The starting design was a 69-residue minibinder with three helices, modelled against a protein-tyrosine-phosphatase from Plasmodium.

Target sequence: MIQIIPYLYLGKKNDIDNVENLKKNNIKAVVICCTYFEYPEYKIPNGYEILRINLEDIGLENISSYFEESNNFIHSYITKEQSVLICCCHGISRSSTISIAYLIGKQNFGLNEAFNFIMGKKNICPNIGFMEQLCEYEKRLKNQITFSSVKYISWFTSERCDKNVSTDFSL

Starting design: MSKEEEREVMRFLMERAREFARERGFRFRSELEENNFYWLTAKAYLRVGDFKEAVREAARLLGLGARLR

Predicted complex (target, then binder):
């Protein structure tokens, strides 16, 4: 898992299993952006506050319906200097979308600013439907569009996507 | 069309795109690319009303043109 801002971490579902590392980084709460099949309830270690966002990594999923709830959950810990881990299976689409929504909603980022900020720390790639929902969120909250879905499609398929492909997801 | 009706149409069109890709033996570099292809095909179909044209547009947008004959 990696630190995005003070007290906020982005990671994969396997990071939940590393309880020693969770304690080392003072993680008090976890947002799990995985289906129950991908990460079942019985695997969750005791002593953590959990927000489950049970959806698949497909554009049809209404991830934006969770933005207010997840933002409030995350913010309630961060403002107390308690750390939060946001994760999904691979840490590239669902969890990155929730992370971007938090930066827009609670940290006064624009969408383009938030995307590039996280990209400077970890290669992320929200699915196109999720990016469309983030564009709508920014428009609703800030009356602006700083990163259009059309521009994101060009970025996704262009030389940046090809040149930034992680060897890790070859599996 | 209501948001619920549009969502159901999108689900149907994405499933149709998935079946098309399976029948043609399309290979994708990742699940993310695959699901983006289905999403873009469905969106293109709603605009142009022709399934093969929608597939070509989605392939063009994702840089898959030569792989989708």
């Amino acid at each position: 898992m990696i630190q995005i801002i003070p007290y906020l971490y982005l990671g994969k579902k396997n990071d939940i299993d590393n309880v020693e590392n969770l304690k080392k980084n003072n993680i008090k709460a976890v947002v799990i952006c995985c289906t129950y099949f991908e990460y079942p309830e019985y695997k969750i270690p005791n002593g953590y506050e959990i927000l489950r966002i049970n959806l698949e990594d497909i554009g049809l999923e209404n991830i934006s319906s969770y933005f207010e709830e997840s933002n409030n959950f995350i913010h309630s810990y961060i403002t107390k200097e308690q750390s939060v881990l946001i994760c999904c299976c691979h840490g590239i689409s669902r969890s990155s979308t929730i992370s971007i929504a938090y930066l827009i909603g609670k940290q006064n980022f624009g969408l383009n600013e938030a995307f590039n900020f996280i990209m400077g720390k970890k290669n992320i790639c929200p699915n196109i439907g999720f990016m469309e929902q983030l564009c709508e969120y920014e428009k609703r909250l800030k009356n602006q569009i700083t990163f259009s879905s059309v521009k994101y499609i060009s970025w996704f398929t262009s030389e940046r996507c090809d040149k930034n492909v992680s060897t890790d997801f070859s599996l | 069309m209501s948001k619920e009706e549009e969502r159901e149409v999108m689900r149907f069109l994405m499933e149709r795109a998935r079946e098309f890709a399976r029948e043609r033996g399309f290979r994708f570099r990742s699940e993310l690319e695959e699901n983006n292809f289905y999403w873009l095909t469905a969106k293109a179909y709603l605009r142009v009303g022709d399934f093969k044209e929608a597939v070509r547009e989605a392939a063009r947008l994702l840089g898959l043109g030569a792989r989708l004959r």

The binder's second helix supplied most of the interface. Its Trp39 lay against the target's Gly59, Leu60, Ile128 and Gly129 and hydrogen-bonded to Glu132, while its Asn36 hydrogen-bonded to the target backbone at Ile128. The first helix reached the target's Leu60, and the third rested on the target's Ile153 and Phe156.

All structures and effects described here came from computation, not experiment. Every mutation was made in the binder, on the current lead, which at first was the starting design.

## Mutant 1: positions 29, 32 and 40

Arg29 was changed to Met, Leu32 to Phe and Leu40 to Phe. The arginine had formed a salt bridge with the target's Asp162, Leu32 had touched the target's Cys125, Asn127 and Phe156, and Leu40 its Ile128. This mutant was predicted to engage the target far less strongly than the current lead. It could not be placed reliably, perhaps because the salt bridge was gone or the rings crowded the interface.

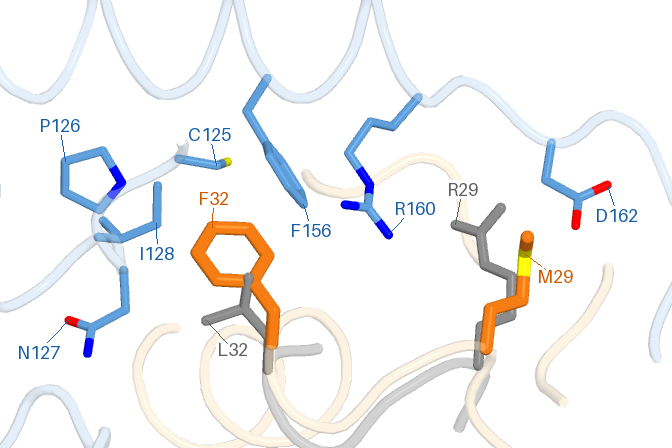
Leu32 to Phe and Arg29 to Met near the target's Cys125, Phe156 and Asp162, with old side chains gray, new ones orange and target residues blue. Only one of the repeated predictions is pictured each time, with dashes for its possible hydrogen bonds; the description keeps to bonds found in a majority of the models.

## Mutant 2: positions 11 and 32

Histidine replaced both Arg11, which lay against the target's Leu60, and Leu32, beside the target's Phe156. Predicted binding was far worse, with no dependable pose. A rigid, polar ring may have been a poor substitute for leucine, though the change at 11 could also have contributed.

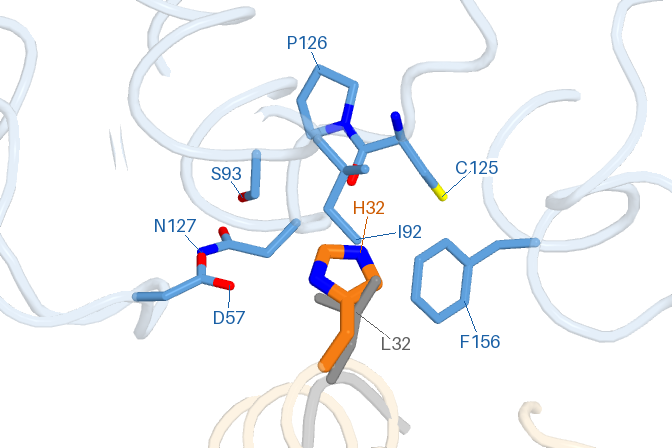
Leu32 to His beside the target's Cys125, Asn127 and Phe156.

## Mutant 3: positions 29, 61 and 62

Arg29 to Glu altered the partner of the target's Asp162, while Leu61 to Ala and Leu62 to Tyr altered residues resting on the target's Ile153 and Phe156, respectively. The modelled grip loosened greatly, leaving the binder's placement uncertain. Charge repulsion, lost nonpolar surface and added bulk were all plausible causes.

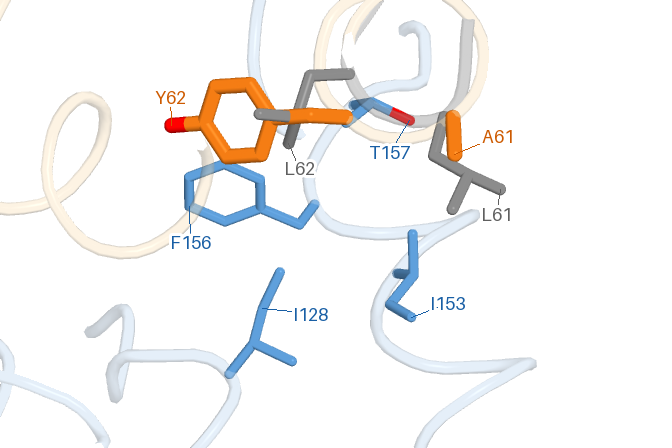
Leu62 to Tyr and Leu61 to Ala, overlaid on the earlier pose, near the target's Ile153 and Phe156.

## Mutant 4: positions 7, 36 and 39

Arg7, which touched the target's Leu60, was changed to Leu, Asn36 to His and Trp39 to Phe. The latter two had hydrogen-bonded to the target's Ile128 backbone and Glu132, respectively. In the calculations, the combination appeared to compromise binding severely, and no credible pose emerged. Phenylalanine has no side-chain hydrogen-bond donor, and histidine may not have matched asparagine's geometry.

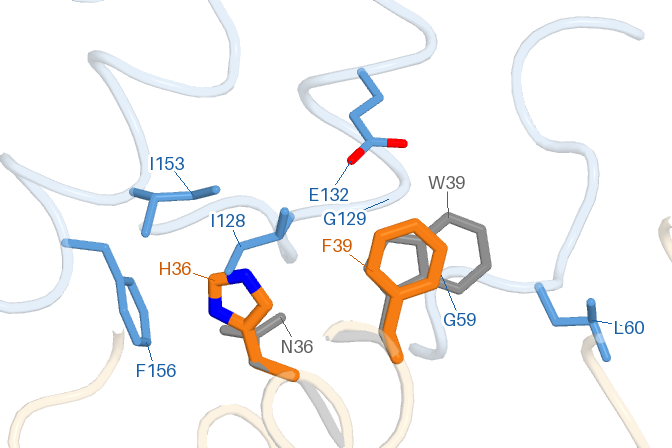
Trp39 to Phe and Asn36 to His, overlaid on the earlier pose, near the target's Leu60, Ile128 and Glu132.

## Mutant 5: positions 32 and 62

Leu32 to Lys and Leu62 to Phe replaced two leucines that flanked the target's Phe156. The mutant was predicted to engage much less strongly, and its position was unresolved. Either partly burying a charge or enlarging a packed side chain could have been responsible.

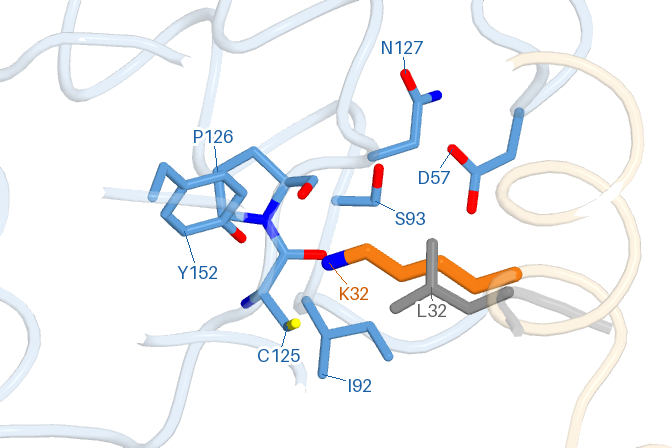
Leu32 to Lys, overlaid on the earlier pose, near the target's Asp57, Cys125 and Asn127.

## Mutant 6: positions 32, 39 and 48

Leu32 was changed to Met, Trp39 to Tyr and Val48 to Ile. Leu32 had touched the target's Cys125, Asn127 and Phe156, Trp39 had spanned its Leu60 and Glu132, and Val48 had no lasting contact. Predicted binding was better, and all three mutations entered the current lead.

Tyr39 kept tryptophan's partners and the hydrogen bond, suggesting that an aromatic ring bearing a donor suited this site. Met32 retained the target's Asn127 and Phe156, and Ile48 stayed off the interface. The binder's Met10 and Met14 gained the target's Leu60, and its Leu68 reached the target's Leu171, although its Asn35 left the target's Ile58. No single mutation could be credited.

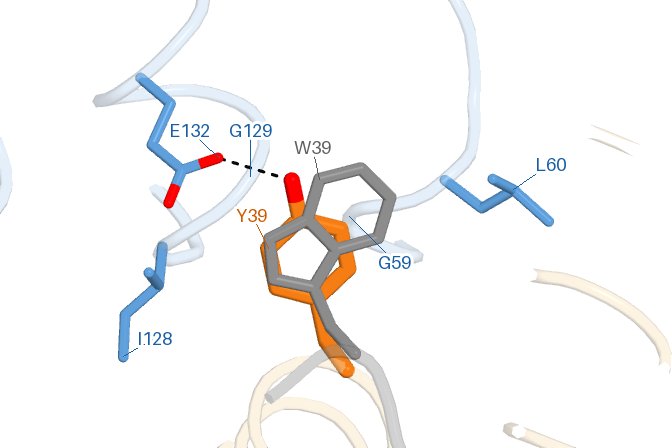
Trp39 to Tyr among the target's Gly59, Leu60, Ile128, Gly129 and Glu132.

## Mutant 7: positions 41 and 63

Thr41, which had no regular target contact, was changed to Val, and Gly63, a loop residue grazing the target's Thr157, to His. The modelled grip tightened, and both mutations were carried forward.

His63 rested on the target's Thr157, supplying surface that glycine lacked, while Val41 remained off the interface. The target's Leu171 gained the binder's Phe20 and Val55 as partners but lost its Phe26, and the binder's Arg29 packed against the target's Asp162. The benefit may have come partly from this wider adjustment.

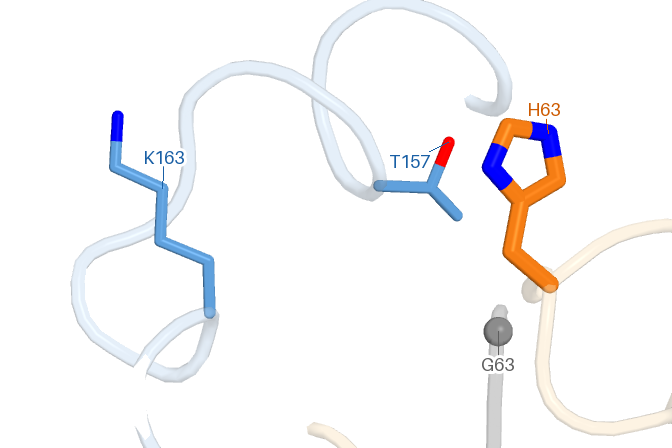
Gly63 to His near the target's Thr157 and Lys163.

## Mutant 8: positions 29 and 40

Arg29 was changed to Asp and Leu40 to Asn. The arginine now hydrogen-bonded to the target backbone at Asp162 and touched Val165, and the leucine covered the target's Ile128. Computed binding appeared badly compromised, without a trustworthy pose. An acid near another acid and an amide against a nonpolar side chain were both likely mismatches.

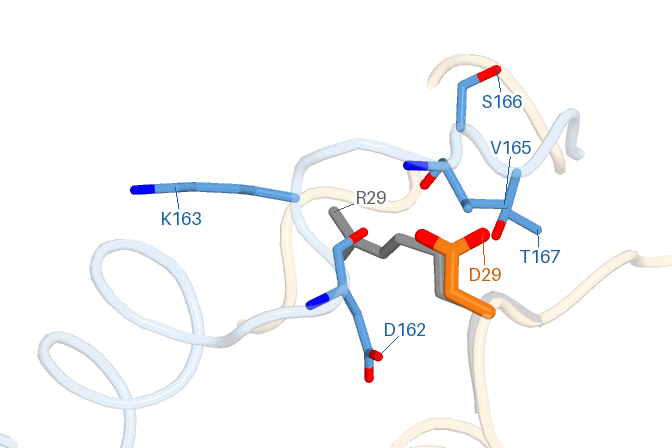
Arg29 to Asp, overlaid on the earlier pose, near the target's Asp162 and Val165.

## Mutant 9: positions 26 and 29

Phe26, which lay on the target's Phe169, was changed to Asp, and Arg29, at the target's Asp162, to Lys. Predicted engagement was far weaker. The binder shifted, Asp26 made no lasting contact, and Lys29 met the target's Ser158 instead. The binder's Phe20 and Val55 also left the target's Leu171. Losing the aromatic ring may have released the target's tail, and keeping a positive charge at 29 did not preserve the arrangement.

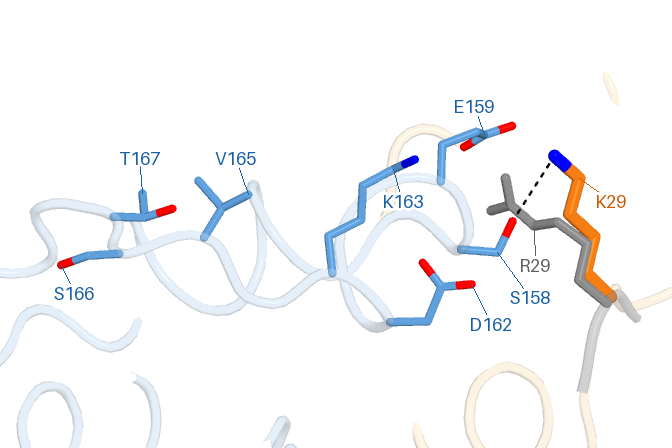
Arg29 to Lys near the target's Ser158, Asp162 and Val165.

## Mutant 10: positions 29, 33 and 40

Arg29 was changed to Ala, Glu33 to Trp and Leu40 to Met. Arg29 had held the target's Asp162, Glu33 had only brushed its Phe156, Asp162 and Thr167, and Leu40 had covered its Ile128. Predicted binding was about on par with the current lead, which was retained.

Ala29 touched the target's Asn164, Trp33 spread over its Phe156, Thr157 and Asp162, and Met40 reached both its Ile128 and Ile153. Arginine was therefore dispensable in this setting, possibly because the new packing compensated.

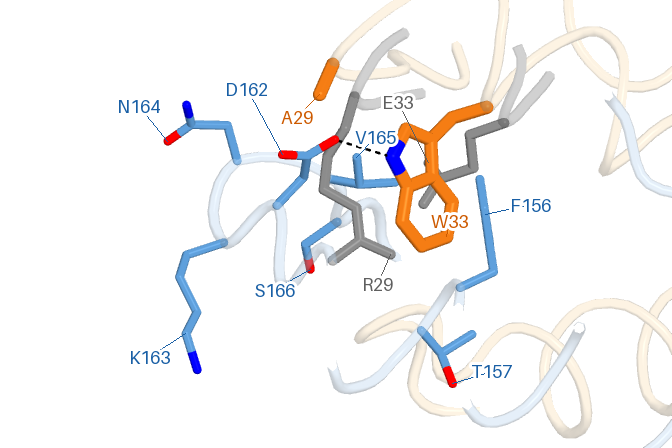
Arg29 to Ala and Glu33 to Trp near the target's Phe156, Thr157, Asp162 and Asn164.

## Mutant 11: positions 27 and 36

Arg27, in slight contact with the target's Thr167, was changed to Ser, and Asn36, bonded to the target's Ile128 backbone, to Ile. The modelled grip loosened sharply, and no pose was convincing. Position 36 was the likelier cause, since an isoleucine side chain cannot hydrogen-bond.

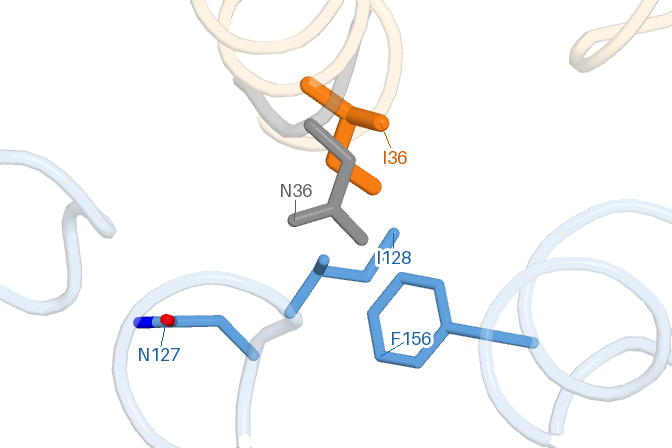
Asn36 to Ile beside the target's Asn127, Ile128 and Phe156.

## Mutant 12: positions 29 and 64

Arg29 to Tyr and Leu64 to Arg replaced loop residues touching the target's Asp162 and Phe169, respectively. The pair appeared to compromise predicted binding heavily. In a displaced pose, Tyr29 met the target's Ser158 and Arg64 found no stable partner. The binder's Phe20 and Phe26 also lost the target's tail, suggesting that its nonpolar contacts depended on one another.

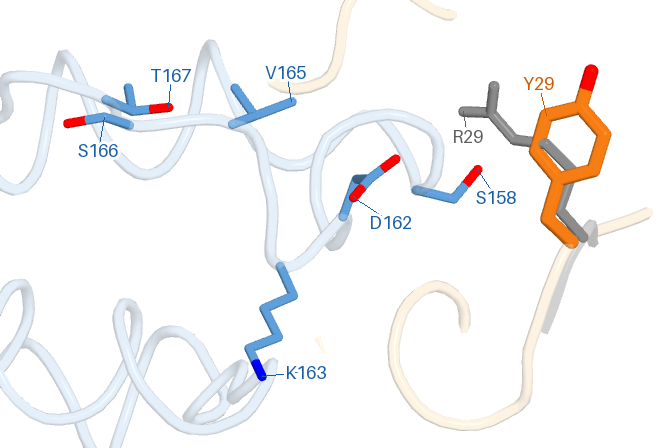
Arg29 to Tyr near the target's Ser158, Asp162 and Val165.

## Mutant 13: positions 32 and 59

Met32, against the target's Asn127 and Phe156, was changed to Asn, and Ala59, without a steady contact, to Arg. The mutant was predicted to engage far less strongly. The pose moved, Asn32 kept only the target's Phe156, and Arg59 gained no partner. The shorter, polar residue probably filled methionine's place poorly, though arginine's bulk may also have mattered.

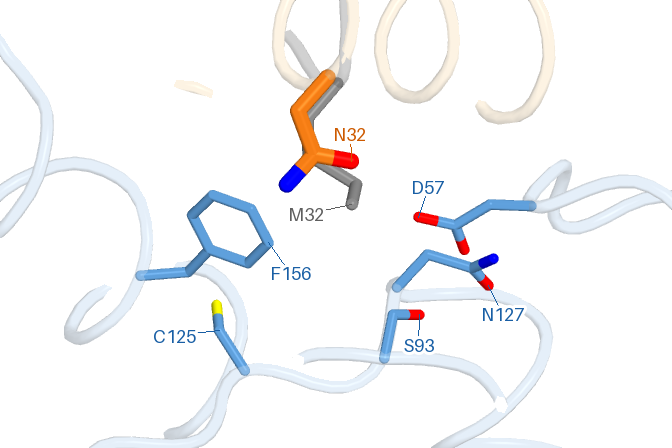
Met32 to Asn near the target's Cys125, Asn127 and Phe156.

## Mutant 14: positions 40 and 64

Leu40, on the target's Ile128, was changed to Asp, and Leu64, on the target's Phe169, to Ile. Computed binding was much worse, with no reliable placement. Stripping water from a carboxylate to set it against isoleucine is costly, which made Asp40 the more obvious suspect.

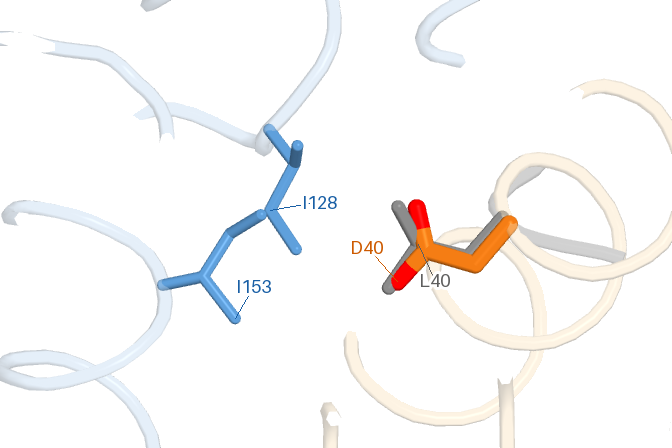
Leu40 to Asp, overlaid on the earlier pose, near the target's Ile128 and Ile153.

## Mutant 15: positions 36 and 64

Methionine replaced both Asn36, at the target's Ile128 backbone, and Leu64, at the target's Phe169. The predicted grip slackened greatly, and the pose was left in doubt. Since position 64 stayed nonpolar, the missing hydrogen bond at 36 seemed the better explanation.

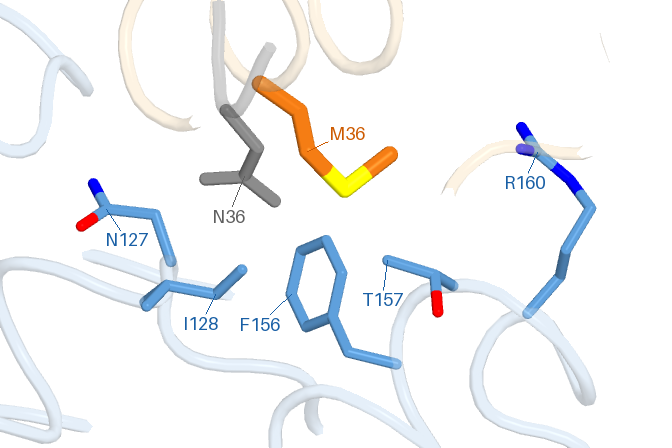
Asn36 to Met near the target's Asn127, Ile128 and Phe156.

## Mutant 16: positions 43 and 62

Lys43, by now only skimming the target's Glu132, was changed to Arg, and Leu62, on the target's Phe156 and Thr157, to Phe. Modelled binding appeared severely impaired. Arg43 formed a salt bridge with the target's Glu132, but Phe62 kept only Thr157, and the shifted binder lost contacts along the target's tail. The ring may have been too bulky, as in earlier aromatic replacements at 62, and the salt bridge did not make up the loss.

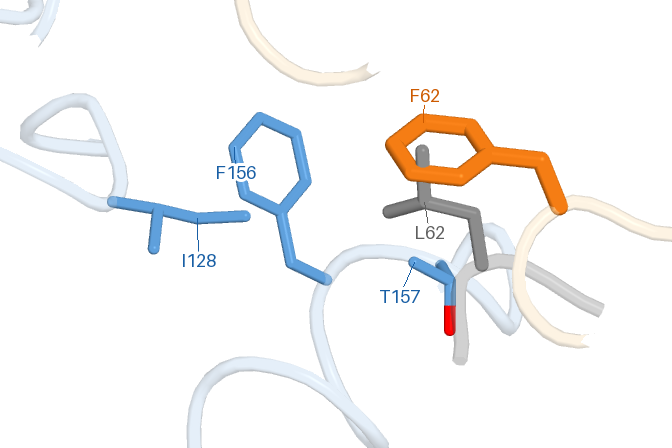
Leu62 to Phe near the target's Ile128, Phe156 and Thr157.

## Mutant 17: positions 36 and 64

Asn36 to Phe and Leu64 to Val again altered the partners of the target's Ile128 and Phe169. Predicted engagement was far weaker, and no pose could be trusted. Histidine, isoleucine, methionine and phenylalanine had now all fared alike at 36, consistent with a need for a compact hydrogen-bonding group, although none was tested alone.

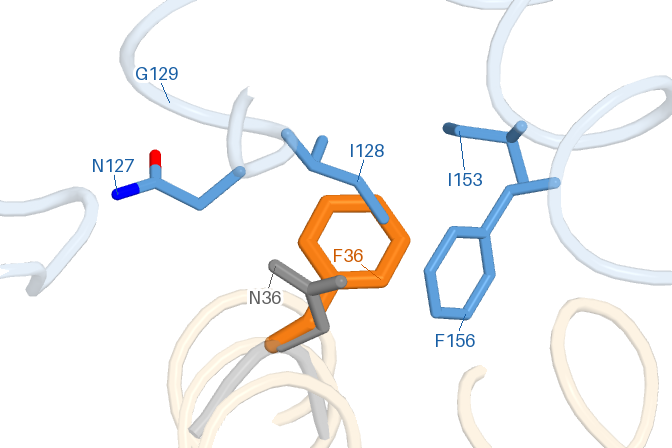
Asn36 to Phe, overlaid on the earlier pose, near the target's Asn127, Ile128 and Phe156.

## Mutant 18: positions 20, 56 and 67

Phe20 was changed to Glu, and Arg56 and Arg67 each to Leu. The first two had touched the target's Leu171, and Arg67 had hydrogen-bonded to the target backbone at Thr167. Predicted binding was worse. None of the replacements held a contact, the pose shifted, and the binder's Phe26 left the target's Phe169. A weaker hold on the tail was the likely reason.

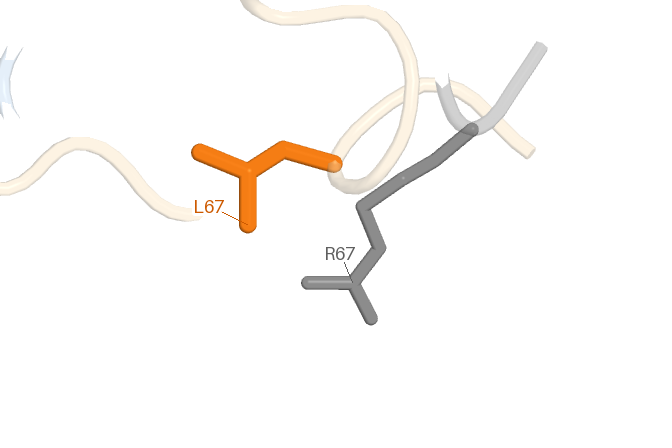
Arg67 to Leu, with the old binder overlaid on the new pose and no target residue near enough to draw.

## Mutant 19: positions 13 and 26

Leu13, with no persistent target contact, was changed to Met, and Phe26, on the target's Phe169, to Trp. The modelled grip tightened, and both mutations were kept. Trp26 touched the target's Leu171 as well as Phe169, and the binder's Arg29 gained the target's Cys161. The larger ring plausibly bridged the two nonpolar tail residues, though an indirect effect of Met13, still off the interface, could not be excluded.

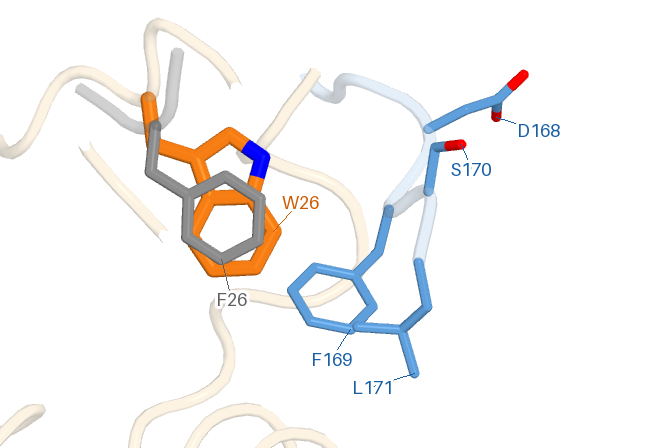
Phe26 to Trp beside the target's Phe169 and Leu171.

## The final design and the target's preferences

Mutant 19 was the best design overall, with a confidently modelled interface and far better predicted binding than the start. It carried Met13, Trp26, Met32, Tyr39, Val41, Ile48 and His63.

Final design: MSKEEEREVMRFMMERAREFARERGWRFRSEMEENNFYYLVAKAYLRIGDFKEAVREAARLLHLGARLR

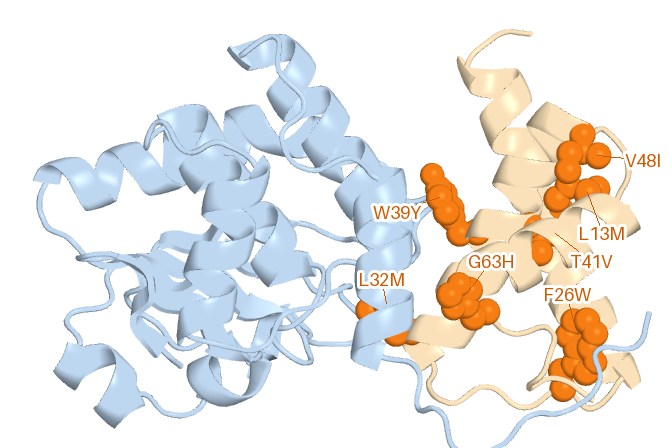
The final complex, with the target pale blue, the binder pale orange and side chains that differ from the start as orange spheres.

Mutations always came in groups, so preferences at single positions remained inferences. At the center of the binder's interface, the predictions favored Asn36 for the target's Ile128 backbone and an aromatic hydrogen-bond donor at 39 for the target's Leu60 and Glu132. Around the target's Ile128 and Phe156, they favored leucine or methionine at 32 and 40 and leucine at 62, with His63 against the target's Thr157.

The target's tail was best served by large nonpolar surfaces, notably the binder's Phe20 and Trp26, with Leu64 left in place. Arginine was the safest choice at 29, although alanine was tolerated alongside Trp33 and Met40. The predictions argued against replacing Asn36, placing acids at 29, putting polar or charged groups at 20, 26, 32 or 40, and introducing aromatic rings at 32, 40 or 62.